# Designing a nanobody against a DUF4160 protein

The target is a bacterial protein containing a DUF4160 domain, and the sequence used here may cover only that domain. The binding site combines a strand with the face of a helix.

Target sequence: MPTVFREAGFRFHFYSNEGNEPPHVHITGKGGEMKVWIPEMSVEFSYRLSASEQRKIISLVKKNLDLLLEKWNEFTGKKD

The binder is a 122-residue nanobody, numbered sequentially along its chain rather than by an antibody scheme.

Starting sequence: QVQLQESGGGLVQAGGSLRLSCAASGNGIVIIAMGWYRQAPGKEREFVASILQGGTPEYADSVKGRFTISRDNAKNTVYLQMNSLKPEDTAVYYCAVEALSLGSDDGPYIYWGQGTQVTVSS

Predicted starting complex, target first:
């Protein structure tokens, strides 16, 4: 499961075997999890995260959007 | 540039119900939260309810248990079901949308609707 970065007690990562899903990032930490579609940044689900934590996560995904998309393409679309 | 379309409101007797809705649109934006504030004559605008994109609601103490906020993410529309209305709920209700621009590091910004009158008679 490749980690793209860690910040504020959260891990921003992909799961293996995402198949043909559109780009997205998983965020885990502090006993919760969130899945966010990128680049549109729509939330698929949020689990055991406070409103403050969700706002922080969304801000961090937006701030790192180019990196997340770049790493998604490397993870899913690279040959070799 | 967030465009807001508000609907609902009107006159209702105490104990009655109303449902407000607010649809947000815009290109290149991320909607973090949607909700309502209200302002009665001679008072400051006050928070009523909001809901995050992930579905987590927040309520002012004065409306807990009587108002329910919900969201249709596919339509970027938020709804406020107002039950057990009291004369004290009489106010102009403003839709508020917290959003970020995908093309900028600025924000988030709050975008306001033009407001809708809710009047609760005794």
């Amino acid at each position: 499961m490749p980690t793209v970065f860690r910040e504020a007690g959260f891990r921003f990562h992909f799961y293996s075997n995402e198949g043909n899903e559109p780009p997205h990032v998983h965020i885990t930490g502090k006993g919760g999890e969130m899945k966010v579609w990128i680049p549109e940044m729509s939330v698929e689900f949020s689990y055991r995260l406070s409103a403050s934590e969700q706002r922080k996560i969304i801000s961090l995904v937006k701030k790192n959007l180019d990196l997340l998309l770049e790493k998604w393409n490397e993870f899913t679309g690279k040959k070799d | 540039q967030v465009q807001l379309q508000e609907s609902g409101g009107g006159l209702v007797q105490a104990g009655g119900s109303l449902r407000l809705s607010c649809a947000a649109s815009g290109n290149g934006i991320v909607i973090i939260a949607m909700g309502w504030y209200r302002q009665a004559p001679g008072k400051e605008r006050e928070f009523v309810a909001s809901i995050l994109q992930g579905g987590t609601p927040e309520y002012a103490d004065s409306v807990k248990g009587r108002f329910t906020i919900s969201r249709d993410n596919a339509k970027n529309t938020v709804y406020l079901q107002m039950n057990s209305l009291k004369p004290e709920d009489t106010a102009v209700y403003y839709c508020a949308v917290e959003a970020l621009s995908l093309g900028s590091d600025d924000g988030p910004y709050i975008y306001w609707g033009q407001g809708t009158q809710v009047t609760v008679s005794s």

Every structure and binding outcome here comes from prediction, and nothing has been measured.

On the target, the strand supplies Met41, Ser42, Val43, Phe45 and Ser46, and the helix supplies Ala51, Gln54, Arg55, Ile58 and Lys62. The starting nanobody touches Met41 with CDR1, spans strand and helix with CDR2, and reaches Met41, Arg55 and Lys62 with CDR3. Each round mutates the current lead and is compared with it.

## The loops across strand and helix

Round 1 introduces I32V/G54A/P108L, which is predicted to strengthen binding greatly and becomes the current lead. Like their predecessors, binder Val32 in CDR1 only grazes target Arg55 and Ile58, and binder Ala54 in CDR2 grazes target Val43, Ser46 and Gln54. Position 108 in CDR3 still has no stable partner, while a backbone hydrogen bond to target Lys62 passes from binder Ser104 to Gly103. These contacts do not explain so large a gain.

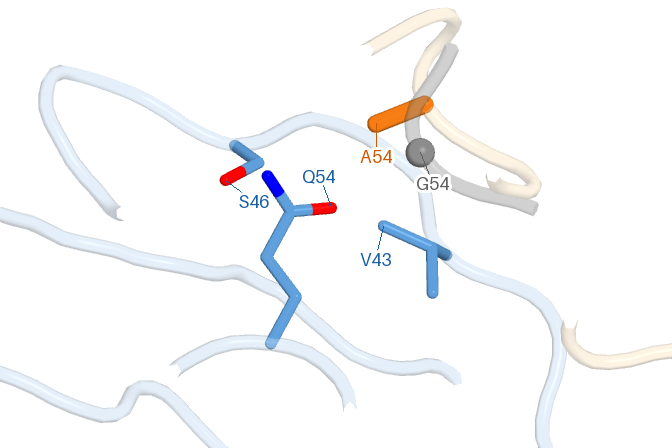
G54A beside target Val43, Ser46 and Gln54, with the old side chain gray, the new one orange and target residues blue. In every panel, a dashed line is a polar contact in that particular model; the description keeps to bonds found in a majority of the models.

With L52I/A54V/E98D in round 2, the modelled interaction gets much weaker, and the lead stands. Binder Leu52 had rested against target Ala51, Gln54 and Arg55, and binder Glu98 had formed a salt bridge with Arg55. The variant cannot be placed reliably. Aspartate may be too short for that bridge, or the two β-branched CDR2 residues may fit poorly.

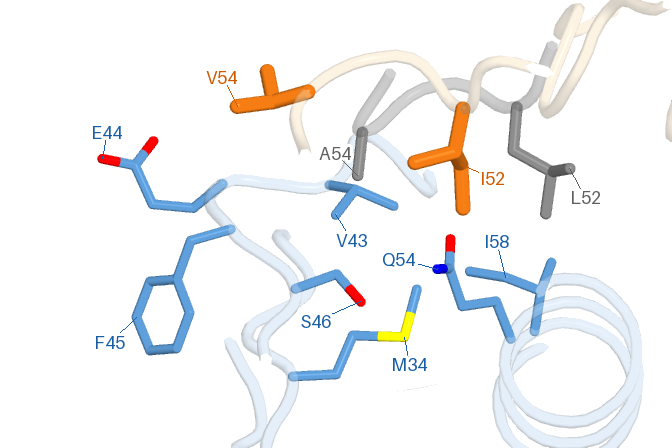
L52I and A54V with target residues including Val43, Ser46, Gln54 and Ile58.

Round 3, G103N/Y109Q, comes out ahead in the prediction and takes over as lead. Neither new CDR3 residue holds a steady contact, and the backbone bond from binder position 103 to target Lys62 disappears. Binder Ser104 now bonds to that lysine while Asp105 lets go. Binder Leu100 gains contact with target Ile58, and Leu102 with Lys62, so the benefit may come from a resettled loop.

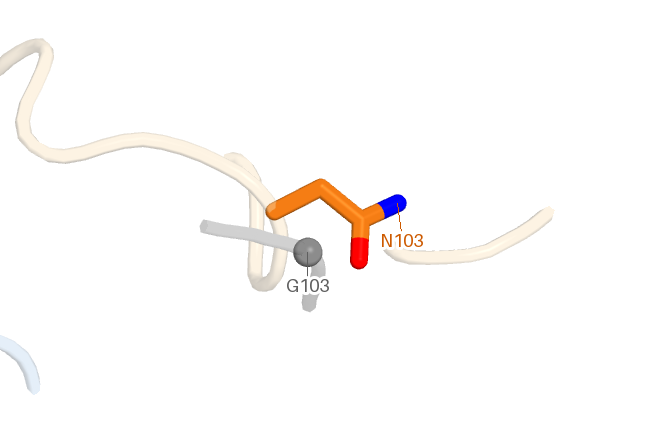
G103N, with no target residue near enough to draw.

## The helix around Arg55

For L52W/L100V in round 4, the predicted effect is strongly negative, and the pair is dropped. The two binder leucines had covered the target helix, Leu52 at Ala51, Gln54 and Arg55, and Leu100 at Ile58 and Lys62. No dependable binding mode remains. Tryptophan could crowd the first patch, and valine could fall short of the second.

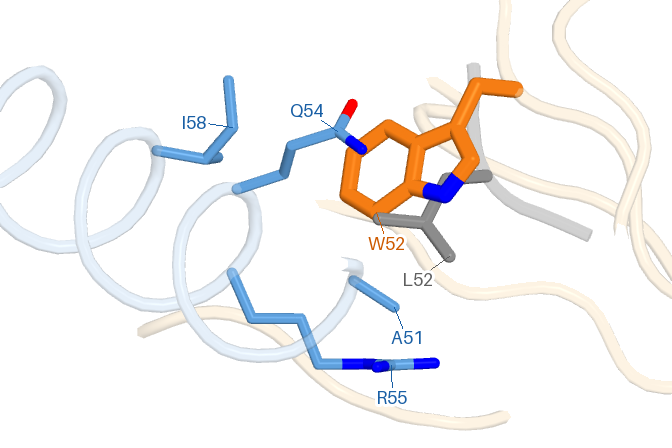
L52W against target Ala51, Gln54, Arg55 and Ile58.

Round 5 tries E98T/L102I/L108F, which ranks far lower and is set aside. In the lead, binder Glu98 pairs with target Arg55, Leu108 now lies against that same arginine, and Leu102 leans on target Lys62. The variant's placement is uncertain. Threonine cannot supply the negative charge, a plausible cost, although both leucines change too.

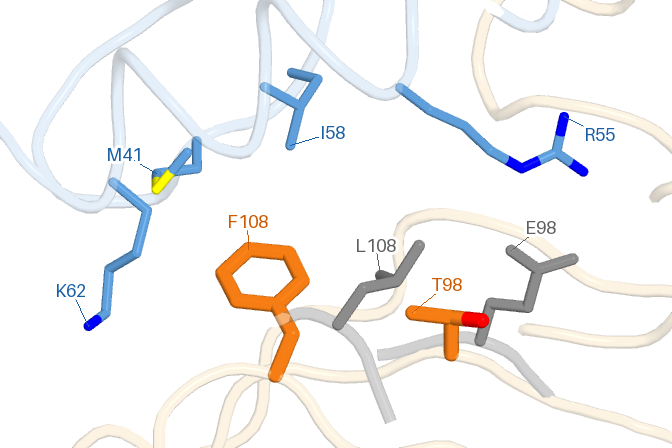
L108F and E98T laid onto the earlier design's pose, near target Met41, Arg55, Ile58 and Lys62.

V30I/E58G/L100Y, in round 6, is predicted to weaken binding severely and is not kept. Binder Val30 had touched target Met41, Leu100 had covered target Ile58 and Lys62, and binder Glu58 had met target Ala51 while forming a second salt bridge to Arg55. With no trustworthy complex to inspect, we cannot separate the lost charge from the added bulk.

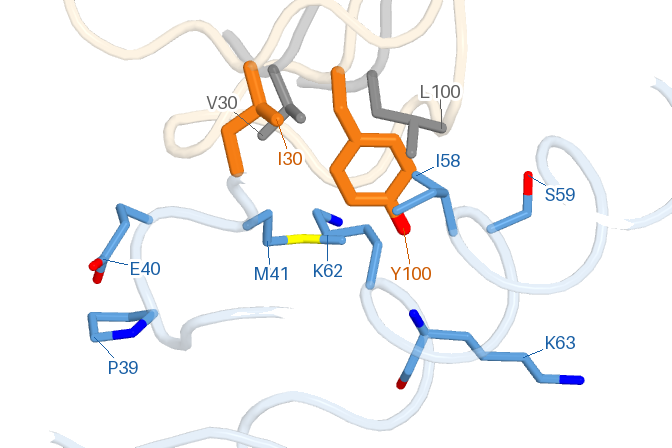
L100Y and V30I laid onto the earlier design's pose, near target residues including Met41, Ile58 and Lys62.

In round 7, S50R/E58D/L108F falls far behind in the prediction, leaving the lead in place. All three original binder residues engage target Arg55: Ser50 by a hydrogen bond, Glu58 by a salt bridge and Leu108 by packing. The variant finds no convincing position. An arginine introduced beside Arg55 could repel it, and the shorter acid or the larger ring might add to the trouble.

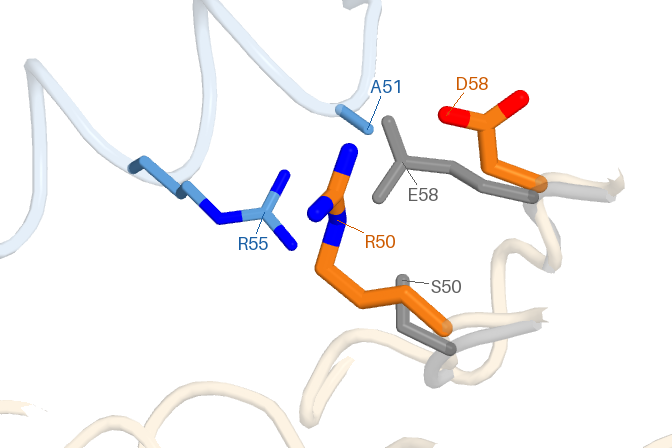
S50R and E58D laid onto the earlier design's pose, beside target Ala51 and Arg55.

## The strand edge and the loop at Lys62

Round 8 brings V30M/A54Q/S101D, which ranks lower and is discarded. Binder Met30 keeps valine's contact with target Met41. Binder Gln54 reaches further than alanine, bonding to the backbone of target Val43 and touching Val43, Phe45 and Ser46. However, binder Asp101 loses serine's backbone bond to target Lys62, and Leu102 moves from Lys62 to Met41. The new strand contacts may not make up for a looser hold on the helix.

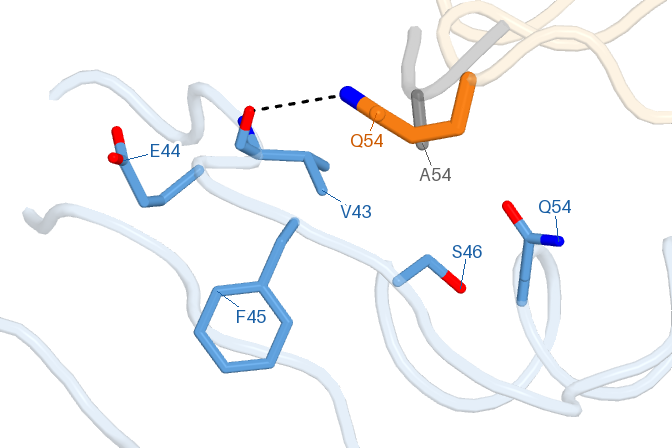
A54Q with target Val43, Glu44, Phe45, Ser46 and Gln54.

The modelled interaction gets far weaker with L52F/S101N/S104G in round 9, so the lead is unchanged. Binder Phe52 touches the same helix residues as leucine, but the nearby Thr56 loses its hydrogen bond to target Gln54, and binder Glu58 its bridge to Arg55. Perhaps the ring displaces CDR2. At target Lys62, binder Gly104 retains the backbone bond, Asn101 loses its own, and Leu102 again leaves for Met41.

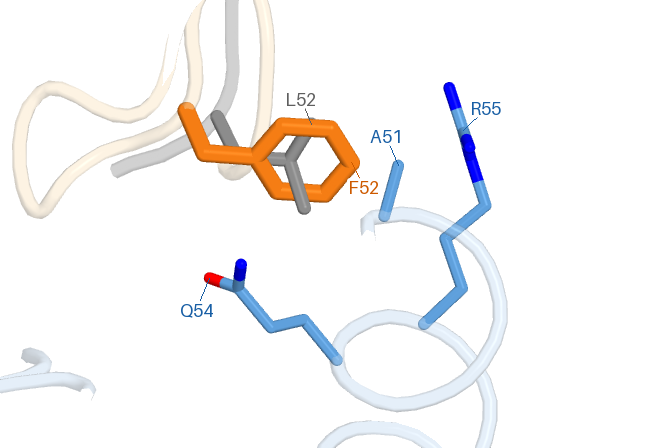
L52F against target Ala51, Gln54 and Arg55.

Round 10, A33V/P57T/S104T, is predicted to strengthen binding and is adopted as the lead. In CDR1, binder Val33 packs against target Arg55, which alanine hardly reached. Binder position 57 stays clear of the target, and Thr104 preserves the backbone bond to target Lys62. Meanwhile binder Leu52 and Glu58 lose their Arg55 interactions, and Ser101 its Lys62 bond. Valine's added surface may help, but the contacts do not clearly account for the gain.

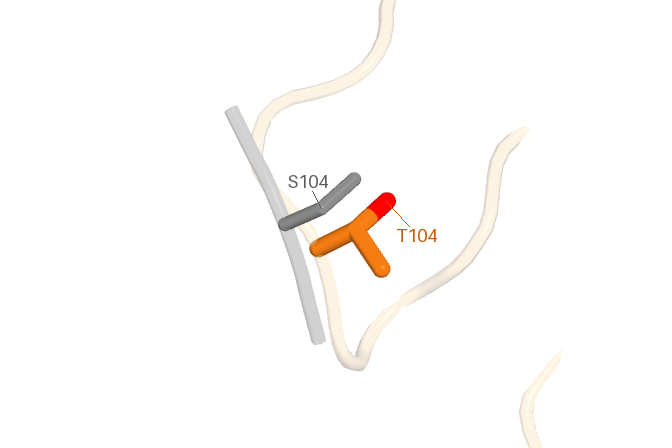
S104T, with no target residue within drawing range.

S101N/D106E leaves predicted binding essentially unchanged in round 11 and is not carried forward. Binder Asn101 makes a backbone bond to target Lys62, which serine only brushed, and Glu106 just reaches that lysine where aspartate had no steady contact. Binder Glu58 also regains its bridge to target Arg55. Extra polar contacts need not pay, perhaps because they compete with water.

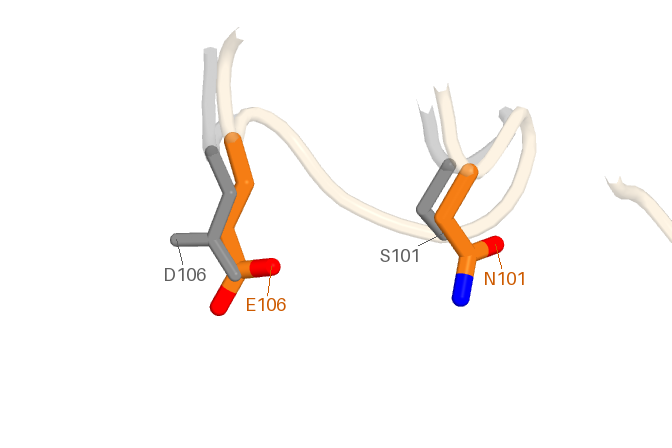
S101N and D106E, shown without target residues because none is close enough.

Round 12 tests G28S/Q53W/A54D, and the predicted effect is sharply negative, so the lead remains. Binder Gly28 had no stable contact, but Gln53 had bonded to the backbone of target Met41 and lain against Val43, while Ala54 had come to rest on target Ser46. No reliable arrangement emerges. Tryptophan lacks glutamine's amide, and aspartate may put a charge where there is little room for water.

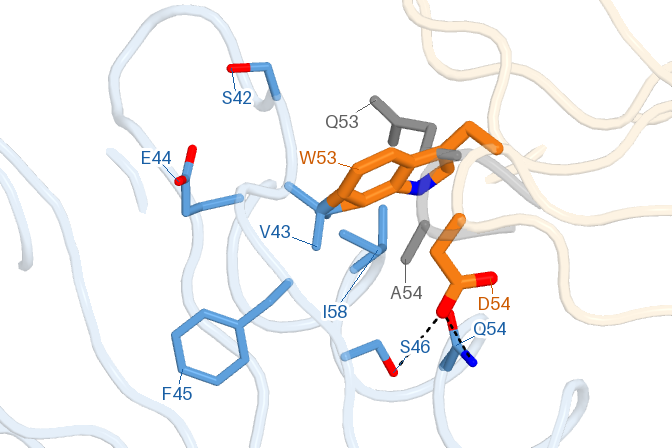
Q53W and A54D with target residues including Ser42, Val43, Phe45 and Ser46.

## Nonpolar contacts and their polar neighbours

In round 13, V33A/L100I/L108I ranks about level with the lead, which is retained. Binder Ile100 covers target Ile58 and Lys62, and Ile108 covers Arg55, just as the leucines did. Binder Ala33 largely releases Arg55, while Leu52 and Glu58 return to it. Binder Val32 and Ala54 lose their packing on target Ile58 and Ser46. Isoleucine appears acceptable at both CDR3 positions, and Val33 looks replaceable in this setting.

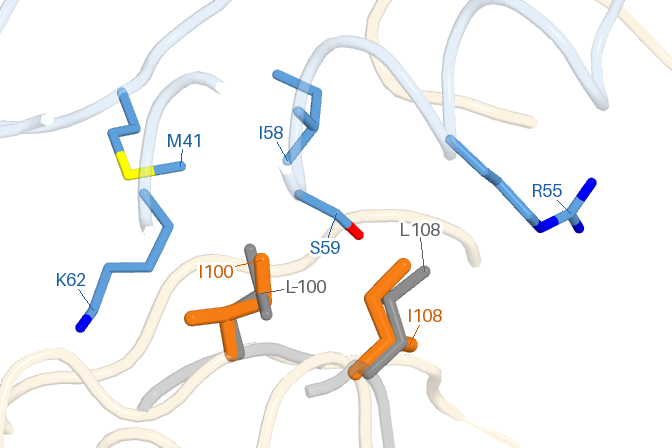
L100I and L108I with target Met41, Arg55, Ile58, Ser59 and Lys62.

A54S/L108N is predicted to weaken binding greatly in round 14 and goes no further. Binder Ser54 trades alanine's contact with target Ser46 for a hydrogen bond to target Gln54. Binder Asn108 gives up leucine's contact with target Arg55, although Ser101 regains its bond to Lys62. Both mutations replace nonpolar packing with a polar group, and either could be responsible. Arginine has a hydrocarbon stem that leucine can cover better than asparagine can.

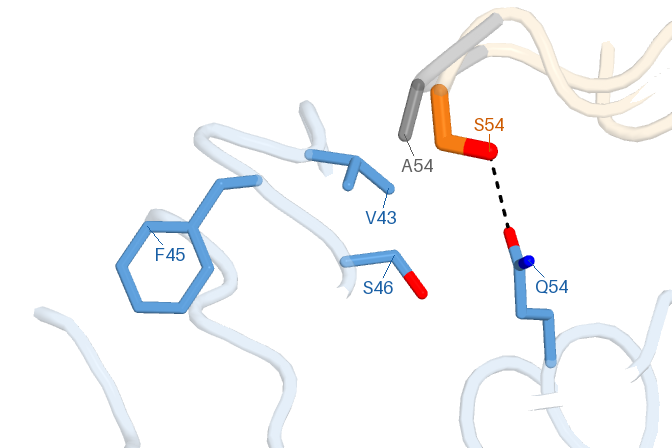
A54S among target Val43, Phe45, Ser46 and Gln54.

Round 15, V32I/Q53F/L108P, ends up far behind in the prediction and is also left out. The lead has binder Val32 on target Ile58, Gln53 bonded to the target strand and Leu108 on target Arg55, but the variant has no well-defined placement. Phenylalanine cannot make glutamine's hydrogen bond. The other two mutations undo part of round 1 and may share the cost.

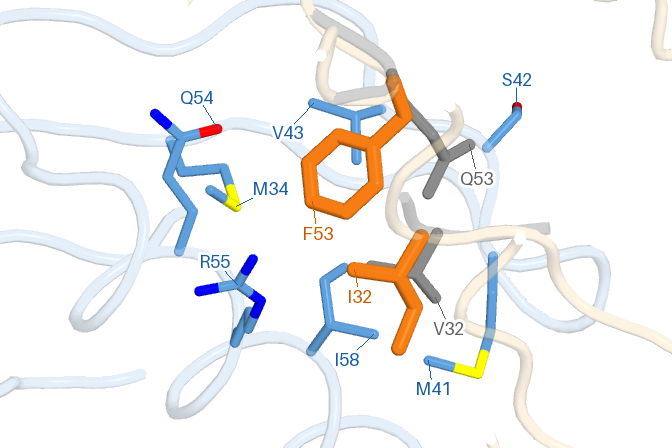
Q53F and V32I with target residues including Met41, Val43, Arg55 and Ile58.

For I31V/D106E in round 16, the predicted effect is roughly neutral, and the lead carries on. Binder position 31 has no lasting contact with either side chain, and Glu106 again only skims target Lys62. Binder Ser101 picks up a backbone bond to Lys62, and Leu102 touches target Met41. These conservative swaps seem too peripheral to matter much.

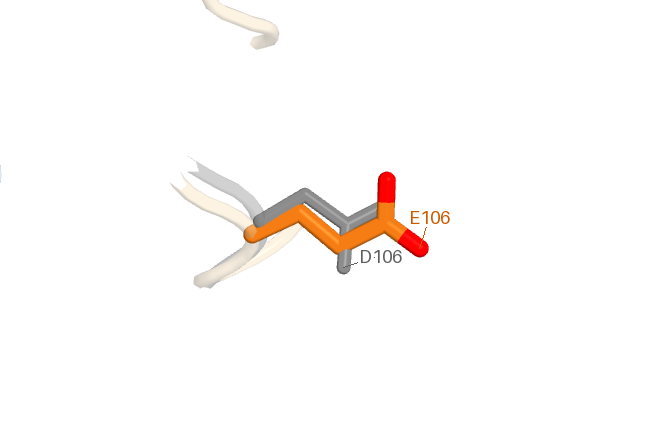
D106E, with no target residue close enough to show.

Round 17 makes V30F/A54Q, and the modelled interaction becomes much weaker, so neither is kept. Binder Phe30 extends valine's contact from target Met41 to Ser42. Binder Gln54 leaves alanine's place on target Ser46, bonds to the Val43 backbone and touches Val43 and Phe45. Binder Glu58 and Ser101 recover their helix bonds, but Gln53 loses its bond to target Met41 and Leu102 leaves Lys62. As in round 8, larger residues at 30 and 54 may disturb their neighbours.

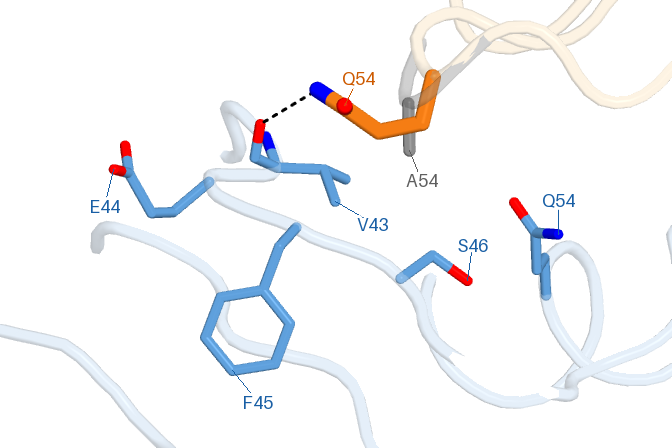
A54Q beside target Val43, Glu44, Phe45, Ser46 and Gln54.

E98N/S101N ranks far lower in round 18 and is rejected. Binder Glu98 had bridged to target Arg55, whereas Ser101 had only glanced off Lys62, and the variant cannot be positioned with confidence. Because this same lead tolerated S101N in round 11, alongside D106E, the likelier cause is the loss of the acid at 98.

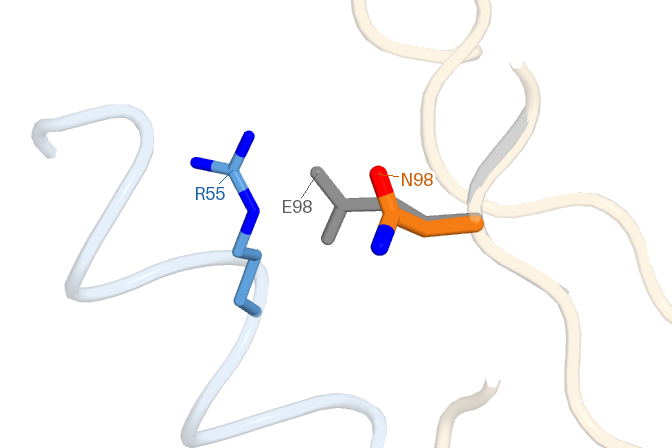
E98N laid onto the earlier design's pose, next to target Arg55.

In round 19, V30L/L52I/E98Y is predicted to weaken binding by a wide margin, and the lead holds. Binder Val30 had contacted target Met41, Leu52 had contacted Ala51 and Gln54, and Glu98 had paired with Arg55. No credible complex results. Tyrosine removes the salt bridge, consistent with the other changes at 98, but the two aliphatic swaps may contribute.

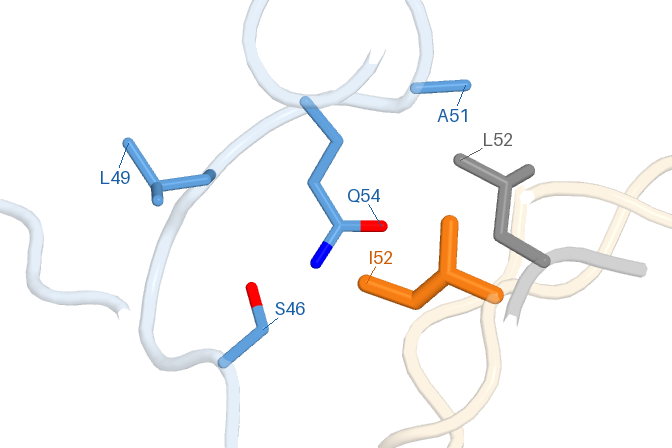
L52I with target Ser46, Leu49, Ala51 and Gln54.

## The interface as a whole

The best design is the lead from round 10, which combines I32V/G54A/P108L, G103N/Y109Q and A33V/P57T/S104T. It ranks far higher than the start, and its interface is predicted with confidence.

Final sequence: QVQLQESGGGLVQAGGSLRLSCAASGNGIVIVVMGWYRQAPGKEREFVASILQAGTTEYADSVKGRFTISRDNAKNTVYLQMNSLKPEDTAVYYCAVEALSLNTDDGLQIYWGQGTQVTVSS

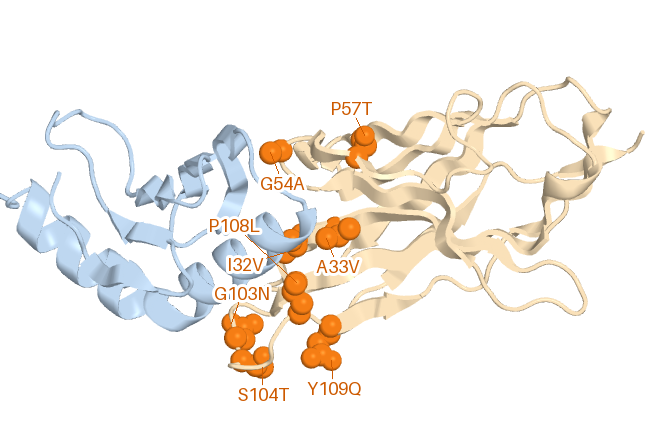
The final complex, with the target pale blue, the binder pale orange and side chains that differ from the start as orange spheres.

On the helix, the predictions favor glutamate at binder position 98, paired with target Arg55. Every variant carrying aspartate, threonine, asparagine or tyrosine there ranks far lower, though none changes that position alone. Around the salt bridge they favor aliphatic side chains: leucine or isoleucine at binder 108 on Arg55 and at 100 on Ile58 and Lys62, valine at 32 on Ile58, and leucine at 102 on Lys62. Binder Leu52 covers target Ala51 and Gln54, with Thr56 hydrogen bonding to Gln54. Binder Thr104 holds Lys62 through its backbone, so that side chain may matter less.

Along the strand, the predictions favor valine at binder 30 against target Met41, glutamine at 53 to bond to the Met41 backbone, and a small, nonpolar alanine at 54 beside target Ser46.

Because mutations arrive in groups, the cautions are inferences too. The predictions argue against aromatic rings at binder positions 30, 52, 53, 100 and 108, larger or polar residues at 54, and a positive charge next to target Arg55. They favor preserving the close-fitting contacts over simply adding hydrogen bonds.